Mutating an antibody Fv against a FeoA family protein from Croceitalea

Target (residues unprefixed): MATVAELKKGQKGIIKEFSDAFLPIKLLELGCLPGNMVELVQVAPLKDPIYINVNGSHISIRRSVAAQIELDIIEDTPVL

Starting Fv (heavy chain H: and light chain L:, each numbered sequentially): VH: EVQLVESGGGLVQPGGSLRLSCAASGFTLSHSLNHWVRQATGKGLEWVSGILGRSLKLYPDSVKGRFTISRENAKNSLYLQMNSLRAGDTAVYYCAREDLSRPGSSGGMDVWGQGTTVTVSS VL: DIQMTQSPSTLSASVGDRVTITCRASQSVETFFAWYQQKPGKAPKLLIYKASSLQSGVPSRFSGSGSGTEFTLTISSLQPDDFATYYCKQYDDTITFGQGTKVEIK

Structure prediction before any mutation:
Amino acid sequence: MATVAELKKGQKGIIKEFSDAFLPIKLLELGCLPGNMVELVQVAPLKDPIYINVNGSHISIRRSVAAQIELDIIEDTPVL
Amino acid sequence: EVQLVESGGGLVQPGGSLRLSCAASGFTLSHSLNHWVRQATGKGLEWVSGILGRSLKLYPDSVKGRFTISRENAKNSLYLQMNSLRAGDTAVYYCAREDLSRPGSSGGMDVWGQGTTVTVSS
Amino acid sequence: DIQMTQSPSTLSASVGDRVTITCRASQSVETFFAWYQQKPGKAPKLLIYKASSLQSGVPSRFSGSGSGTEFTLTISSLQPDDFATYYCKQYDDTITFGQGTKVEIK
Repeated sequence: MATVAELKKGQKGIIKEFSDAFLPIKLLELGCLPGNMVELVQVAPLKDPIYINVNGSHISIRRSVAAQIELDIIEDTPVL
Repeated sequence: EVQLVESGGGLVQPGGSLRLSCAASGFTLSHSLNHWVRQATGKGLEWVSGILGRSLKLYPDSVKGRFTISRENAKNSLYLQMNSLRAGDTAVYYCAREDLSRPGSSGGMDVWGQGTTVTVSS
Repeated sequence: DIQMTQSPSTLSASVGDRVTITCRASQSVETFFAWYQQKPGKAPKLLIYKASSLQSGVPSRFSGSGSGTEFTLTISSLQPDDFATYYCKQYDDTITFGQGTKVEIK
């Protein structure tokens, strides 16, 4: 099971579901919903928070919050 | 027409249980963030619970462990199971929708029911 | 929890007045902030979301401003229909409402 916390810089995933842990309401309003794409844009110098692009919105979140967002990582394999 | 209708309120003794229902029409509950909000007579609004999908259920500390939100997709209905009721739970209970289908076009509870009254009294 | 404190608790104004209501959050909520109107015996109605965005169908005399910890609802020219109680709401983390501001028309 992969979460947003396992993304590498520039990597994308499609949100699948949420764990039963607490999730800030603002993330849902910004489009952090099943079926939407998330990209890891940048990691802060101290490795927390992380900066994500969700549905066109850029926001910083802590890694502990990122771990609550389950996703399917989009494969990075080139298509020939 | 988009509409929410609450039911199931009534008089209950402290320590008792009650289940509230909210029937939705004109939209699909499973595609939105749905809430319960309560208001004691002459008091302000208090958020009580939220649900998105099957697995994300949110509660403030004041009701966590006593209240359970749920949704039944086949009936397009939202529920609030309230256990271990206290006098402080006496209020009008509203269900409300937060539409998340259009990014940037909403950020709040845009559809509300008329409310159902819960009275916890000996 | 993030506490939301509204001021004033009650205000009286005449039709045509410019009215301002303020709301302070106990910590920054950025712009994850909304205003609601509630008339006696009715459910609340969303007025402003994202601190300053006007909800569809709400008259343009209503406006919201602020970010972080301090927010303002302004009614540019008070109308008889604006007699109501106004609630602020933060939705940064959980959801918390202010205690309300009752606007009375003289």

All structures and binding effects here are computed estimates that only experiments could confirm.

1. The starting Fv is the first parent sequence. Its H:L58, in CDR-H2, touches I25, while H:L100, in CDR-H3, lies against L28, E29 and L33. Does H:L58→P/H:L100→I weaken binding? Prediction: Yes, severely, and the mutant is dropped. No reliable complex emerges. Proline may distort the backbone, or isoleucine's branching may fit poorly against the target helix, but the effects cannot be separated.

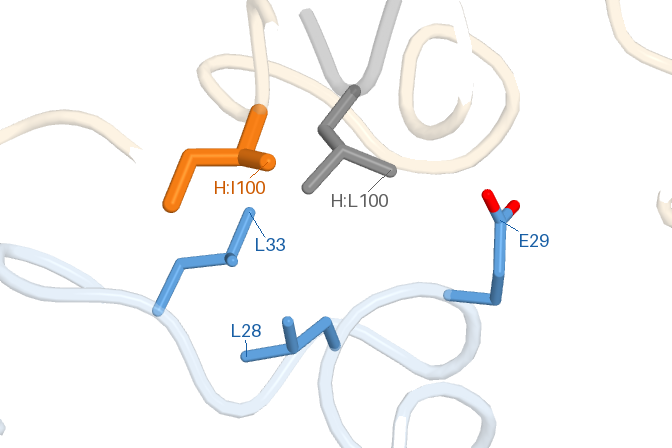
H:L100→I beside L28, E29 and L33, with the old side chain gray, the new one orange and target residues blue. Each close-up shows one of several predicted models, with close polar atoms joined by dashes; the text follows the consensus of the predictions, so the two can differ.

2. L:K50, in CDR-L2, has no lasting target contact. L:D93, in CDR-L3, touches F22 and forms a backbone hydrogen bond with I25. Is L:K50→P/L:D93→I likely to harm binding? Prediction: No, it is likely neutral, and the parent sequence stays. Proline makes no steady contact either, and isoleucine keeps both interactions, probably because neither needs aspartate's charge.

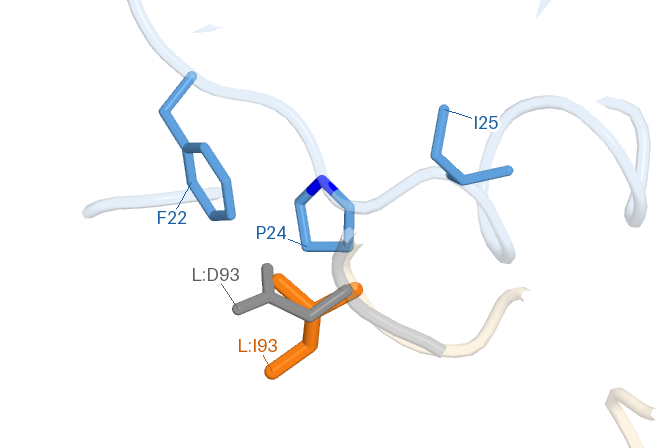
L:D93→I with F22, P24 and I25.

3. H:L29, in CDR-H1, does not engage the target, and H:L58 touches only I25. If only mutants that improve binding are worth making, does H:L29→F/H:L58→Y qualify? Prediction: It qualifies; binding goes up, and this becomes the parent sequence. H:F29 remains out of contact, whereas H:Y58 spreads across F22, L23, I25 and L28 and hydrogen-bonds to the L23 backbone. A broad ring with a polar tip plausibly suits this hydrophobic patch, although the mutations are tested together.

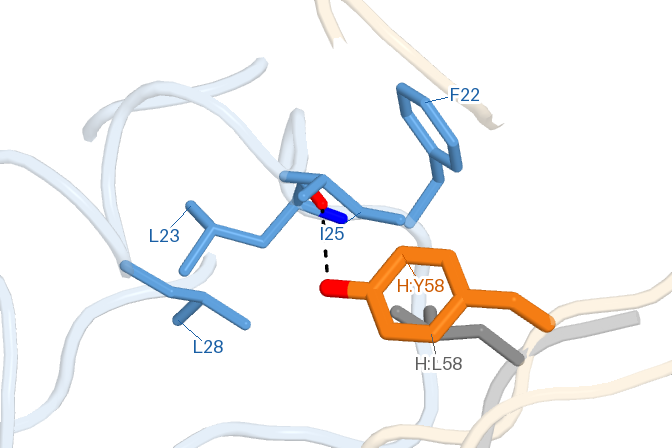
H:L58→Y with F22, L23, I25 and L28.

4. H:L52, in CDR-H2, rests against L28, and H:L100 against L28, E29 and L33. In the computational model, does H:L52→T/H:L100→F tighten or loosen the complex? Prediction: It loosens it greatly and is discarded. Both new residues keep the old partners, but H:S55 loses its hydrogen bond to F18, H:L56 leaves L28, and H:P103 leaves G31. The altered side-chain sizes may shift the neighboring loops out of register.

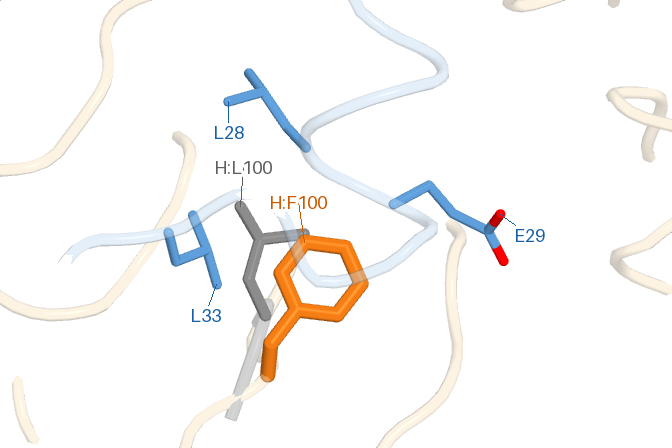
H:L100→F with L28, E29 and L33.

5. H:Y58 covers F22, L23, I25 and L28 and bonds to the L23 backbone. Could H:Y58→G cost the binder some of its grip? Prediction: Yes, the grip loosens sharply, so tyrosine stays. Glycine only grazes L23, and nearby H:L56 loses L23 and L28. This single mutation suggests that the ring both covers the patch and supports the packing around it.

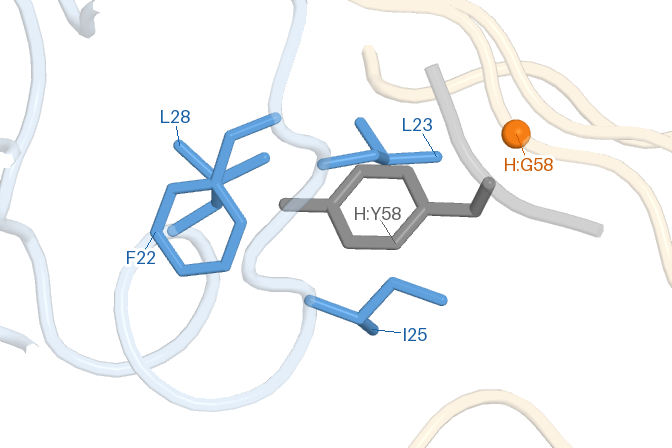
H:Y58→G with F22, L23, I25 and L28.

6. L:F32, in CDR-L1, contacts K26 and L30, and L:Y91, in CDR-L3, contacts E29. Could L:F32→A/L:Y91→F boost affinity? Prediction: No, it likely reduces binding drastically, and neither mutation is kept. The model finds no dependable binding arrangement. Alanine removes a whole ring from beside the helix, which seems more disruptive than losing tyrosine's hydroxyl, though neither is tested alone.

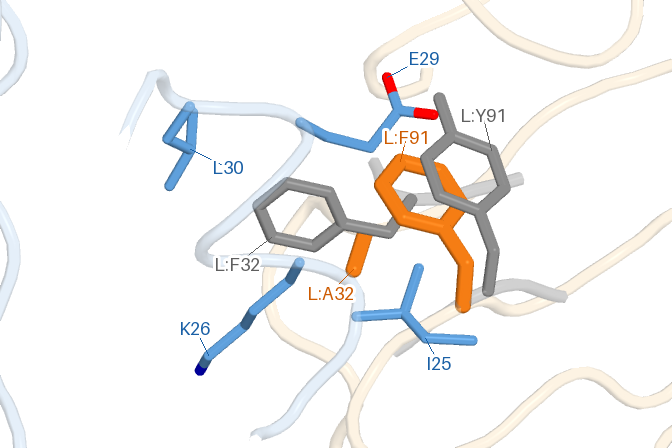
L:F32→A/L:Y91→F with I25, K26, E29 and L30.

7. H:S55, in CDR-H2, hydrogen-bonds to the F18 backbone, and H:P103, in CDR-H3, sits against G31. Does H:S55→M/H:P103→Q weaken binding? Prediction: No, binding looks unaffected, and the parent sequence is retained. Methionine trades the hydrogen bond for contact with S19, while glutamine just brushes the target's N55. Nearby packing is both gained and lost, so the changes may cancel.

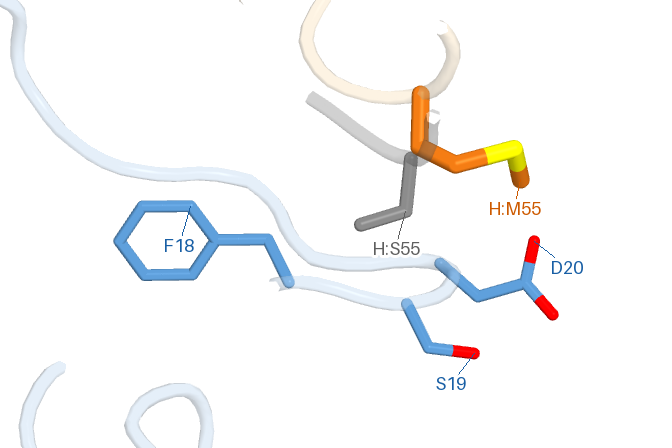
H:S55→M with F18, S19 and D20.

8. H:P103 touches G31, and L:T94, in CDR-L3, touches F22. Is H:P103→F/L:T94→M likely to be harmful to binding? Prediction: Yes, likely very harmful, and the mutant is set aside. Either larger side chain might crowd the interface, but with no trustworthy modelled complex, contacts cannot explain the result.

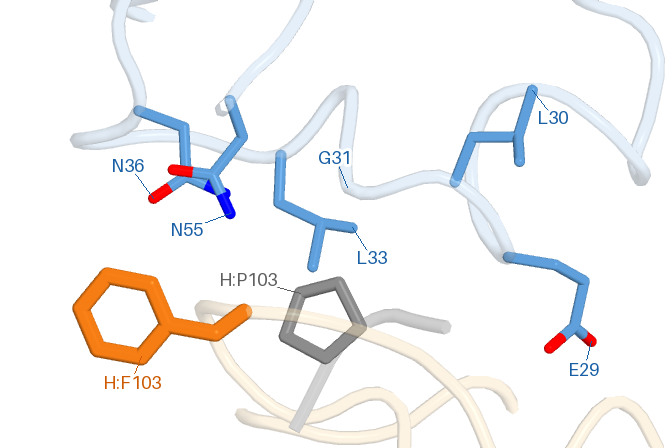
H:P103→F overlaid on the parent sequence's pose, with E29, L30, G31, L33, N36 and N55.

9. H:L52 touches only L28, and H:S55 bonds to the F18 backbone. With a budget only for improved binders, does H:L52→Y/H:S55→R make the cut? Prediction: It does; binding rises, giving a new parent sequence. H:Y52 spans F18, L28, L33 and P34. H:R55 lies along S19 and D20 and forms salt bridges with E17 and D20. Wider hydrophobic coverage and complementary charge could both contribute, in unknown shares.

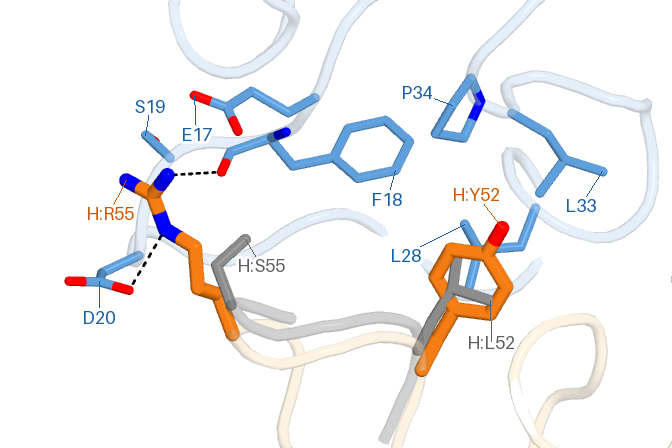
H:L52→Y/H:S55→R with E17, F18, S19, D20, L28, L33 and P34.

10. H:Y52 contacts F18, L28, L33 and P34, while L:F32 contacts K26 and L30. Does H:Y52→D/L:F32→I tighten or loosen the modelled complex? Prediction: It loosens it markedly, and both rings stay. No credible docking remains. Aspartate would put a charge against a hydrophobic surface, and isoleucine may not replace phenylalanine's flat face; either could be responsible.

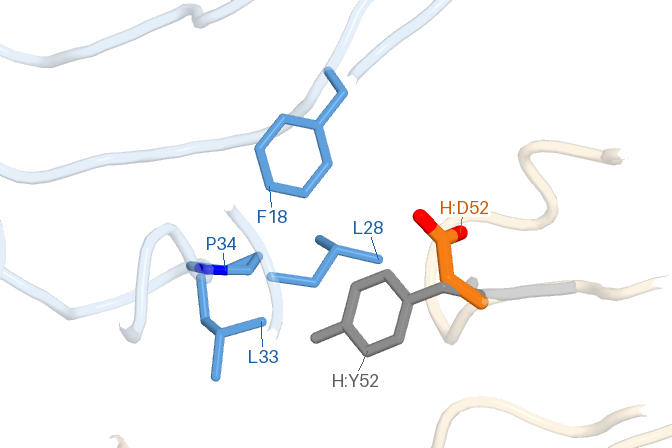
H:Y52→D overlaid on the parent sequence's pose, with F18, L28, L33 and P34.

11. H:P103 meets G31, and L:E30, in CDR-L1, makes glancing contact with K26. Could H:P103→I/L:E30→K cost the binder some grip? Prediction: Yes, the grip loosens, so the parent sequence stands. Isoleucine has no steady partner, and the new lysine puts positive charge near K26. Repulsion is a plausible cause, since mutant 7 gives up the proline without net harm.

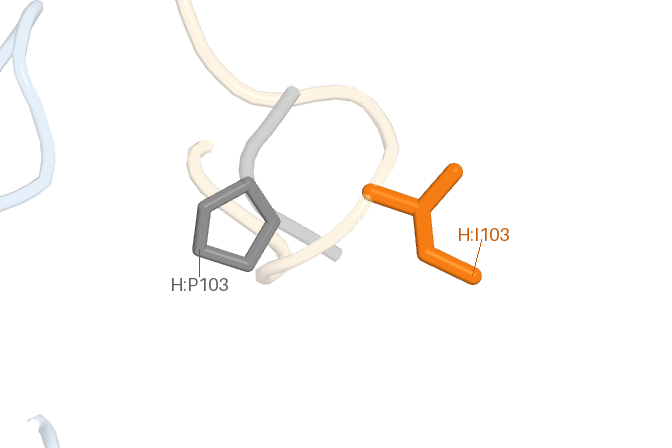
H:P103→I, with the old binder overlaid on the new pose and no target residue near enough to draw.

12. H:G104, in CDR-H3, only skims E29. Could H:G104→A boost affinity for the target? Prediction: No, binding likely stays level, and glycine is retained. Alanine makes no persistent contact, suggesting that this peripheral position tolerates a methyl group but gains nothing from it.

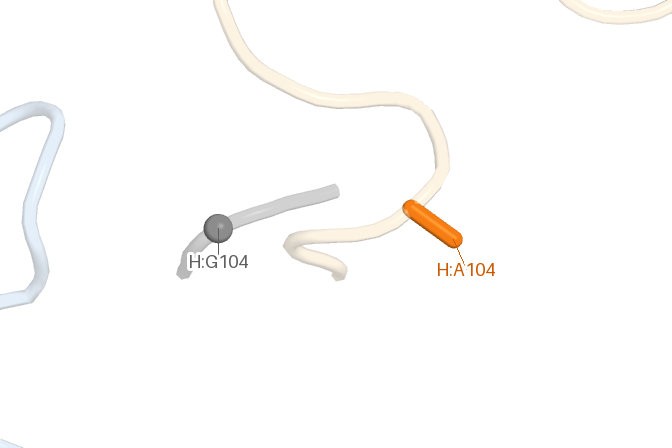
H:G104→A, with the old binder overlaid on the new pose and no target residue in drawing range.

13. The ring of L:Y91 rests against E29. Does L:Y91→S weaken binding? Prediction: No, it strengthens it, and the mutant becomes the parent sequence. Serine hydrogen-bonds to E29 and makes a backbone hydrogen bond with K26. H:S106 also reaches E29, and H:Y58 touches L28. A small hydroxyl-bearing side chain seems to suit the glutamate better than a bulky ring, perhaps letting the loops settle closer.

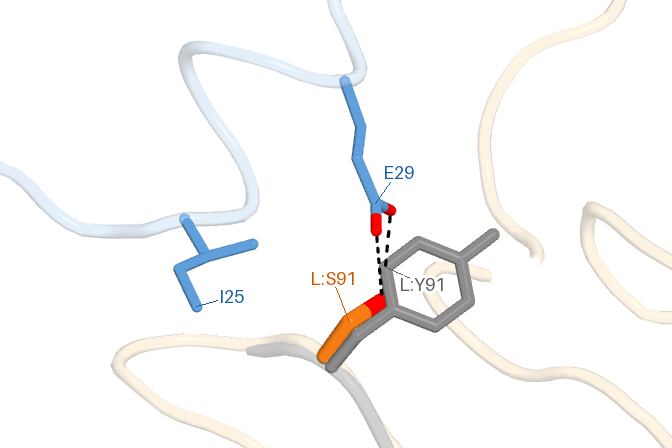
L:Y91→S with I25 and E29.

14. H:L33, in CDR-H1, contacts L28. H:R55 forms salt bridges with E17 and D20 and bonds to the F18 backbone. Is H:L33→H/H:R55→N likely to harm binding? Prediction: Yes, likely harmful, so it is not carried forward. Histidine only brushes the target's L28 and L33, asparagine has no stable contact, and H:Y52 slips off F18, L33 and P34. Lost charge pairing and poorer packing may both matter.

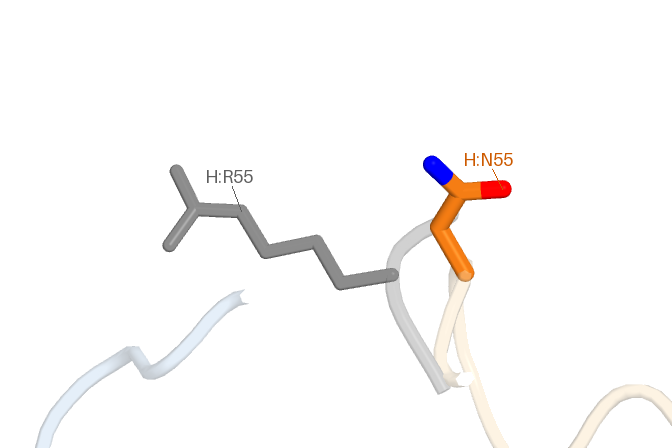
H:R55→N, with the old binder overlaid on the new pose and no target residue close enough to show.

15. H:Y58 covers F22, L23, I25 and L28 and bonds to L23, while L:S91 bonds to K26 and E29. If funds cover only improvements, does H:Y58→L/L:S91→Y qualify? Prediction: It doesn't; binding goes down, and the parent sequence stays. Leucine reaches only F22 and I25. Tyrosine touches I25 and E29 and keeps the K26 backbone bond, but not the E29 hydrogen bond. Restoring these starting residues probably undoes the benefits seen in mutants 3 and 13.

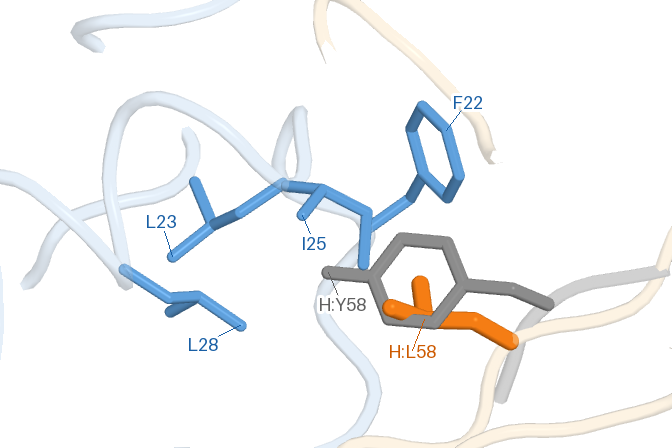
H:Y58→L with F22, L23, I25 and L28.

16. Neither H:K57, in CDR-H2, nor H:S105, in CDR-H3, holds a contact with the target. In the model, does H:K57→R/H:S105→R tighten or loosen the complex? Prediction: Neither; binding is about unchanged, and the mutations are left out. Neither new arginine engages the target, although H:R55 gains a salt bridge to E70. Added charge apparently offers little without a partner.

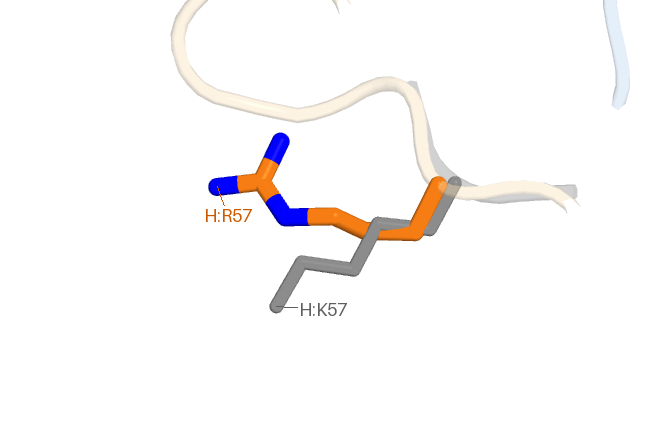
H:K57→R, with no target residue near enough to draw.

17. L:D92, in CDR-L3, lies against K26, forms a salt bridge with it and makes backbone hydrogen bonds with I25 and K26. Could L:D92→E cost the binder some of its grip? Prediction: No, the grip stays as before, and aspartate is kept. Glutamate preserves all these interactions, probably because the flexible lysine accommodates either length of acid.

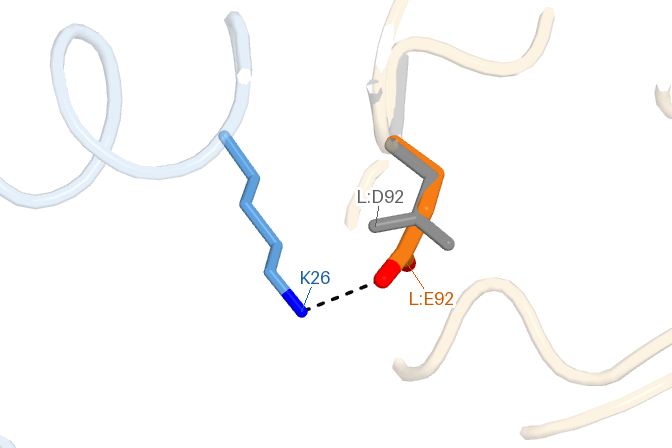
L:D92→E with K26.

The best design is mutant 13, carrying H:L29→F/H:L52→Y/H:S55→R/H:L58→Y/L:Y91→S. It has a confidently modelled interface and is predicted to bind far better than the starting Fv.

Final sequence: VH: EVQLVESGGGLVQPGGSLRLSCAASGFTFSHSLNHWVRQATGKGLEWVSGIYGRRLKYYPDSVKGRFTISRENAKNSLYLQMNSLRAGDTAVYYCAREDLSRPGSSGGMDVWGQGTTVTVSS VL: DIQMTQSPSTLSASVGDRVTITCRASQSVETFFAWYQQKPGKAPKLLIYKASSLQSGVPSRFSGSGSGTEFTLTISSLQPDDFATYYCKQSDDTITFGQGTKVEIK

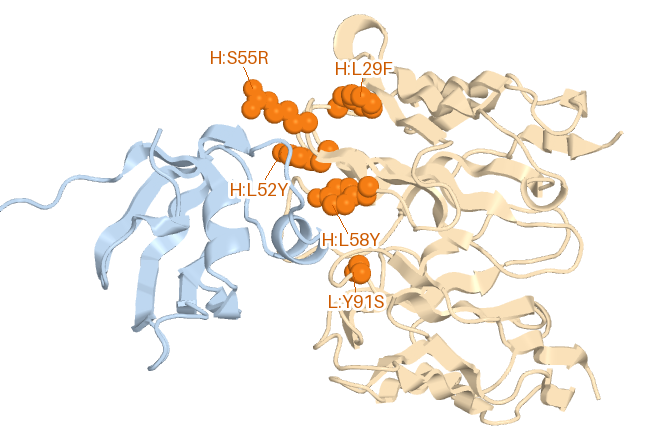
The final complex, with the target pale blue, the binder pale orange and side chains that differ from the start as orange spheres.

The predictions favor broad aromatic coverage of the target's hydrophobic face: H:Y58 over F22, L23, I25 and L28, and H:Y52 over F18, L28, L33 and P34. They also favor keeping H:L33 and H:L100 against L28, and L:F32 against K26 and L30. At the charged sites, they favor H:R55 facing E17 and D20, an acid at light position 92 facing K26, and the small L:S91 bonding to E29, with the CDR-L3 backbone bonded to I25 and K26. Evidence is most direct for heavy position 58 and light position 91, where single mutations change the outcome.

The predictions argue against stripping away the aromatic side chains at heavy 52, heavy 58 or light 32, putting an acid on the hydrophobic face, placing positive charge beside K26, or keeping a bulky ring at light 91. Mutants that replace H:L100 or put large hydrophobic residues at heavy 103 also fare poorly in the model, though each carries a second mutation that could share the blame.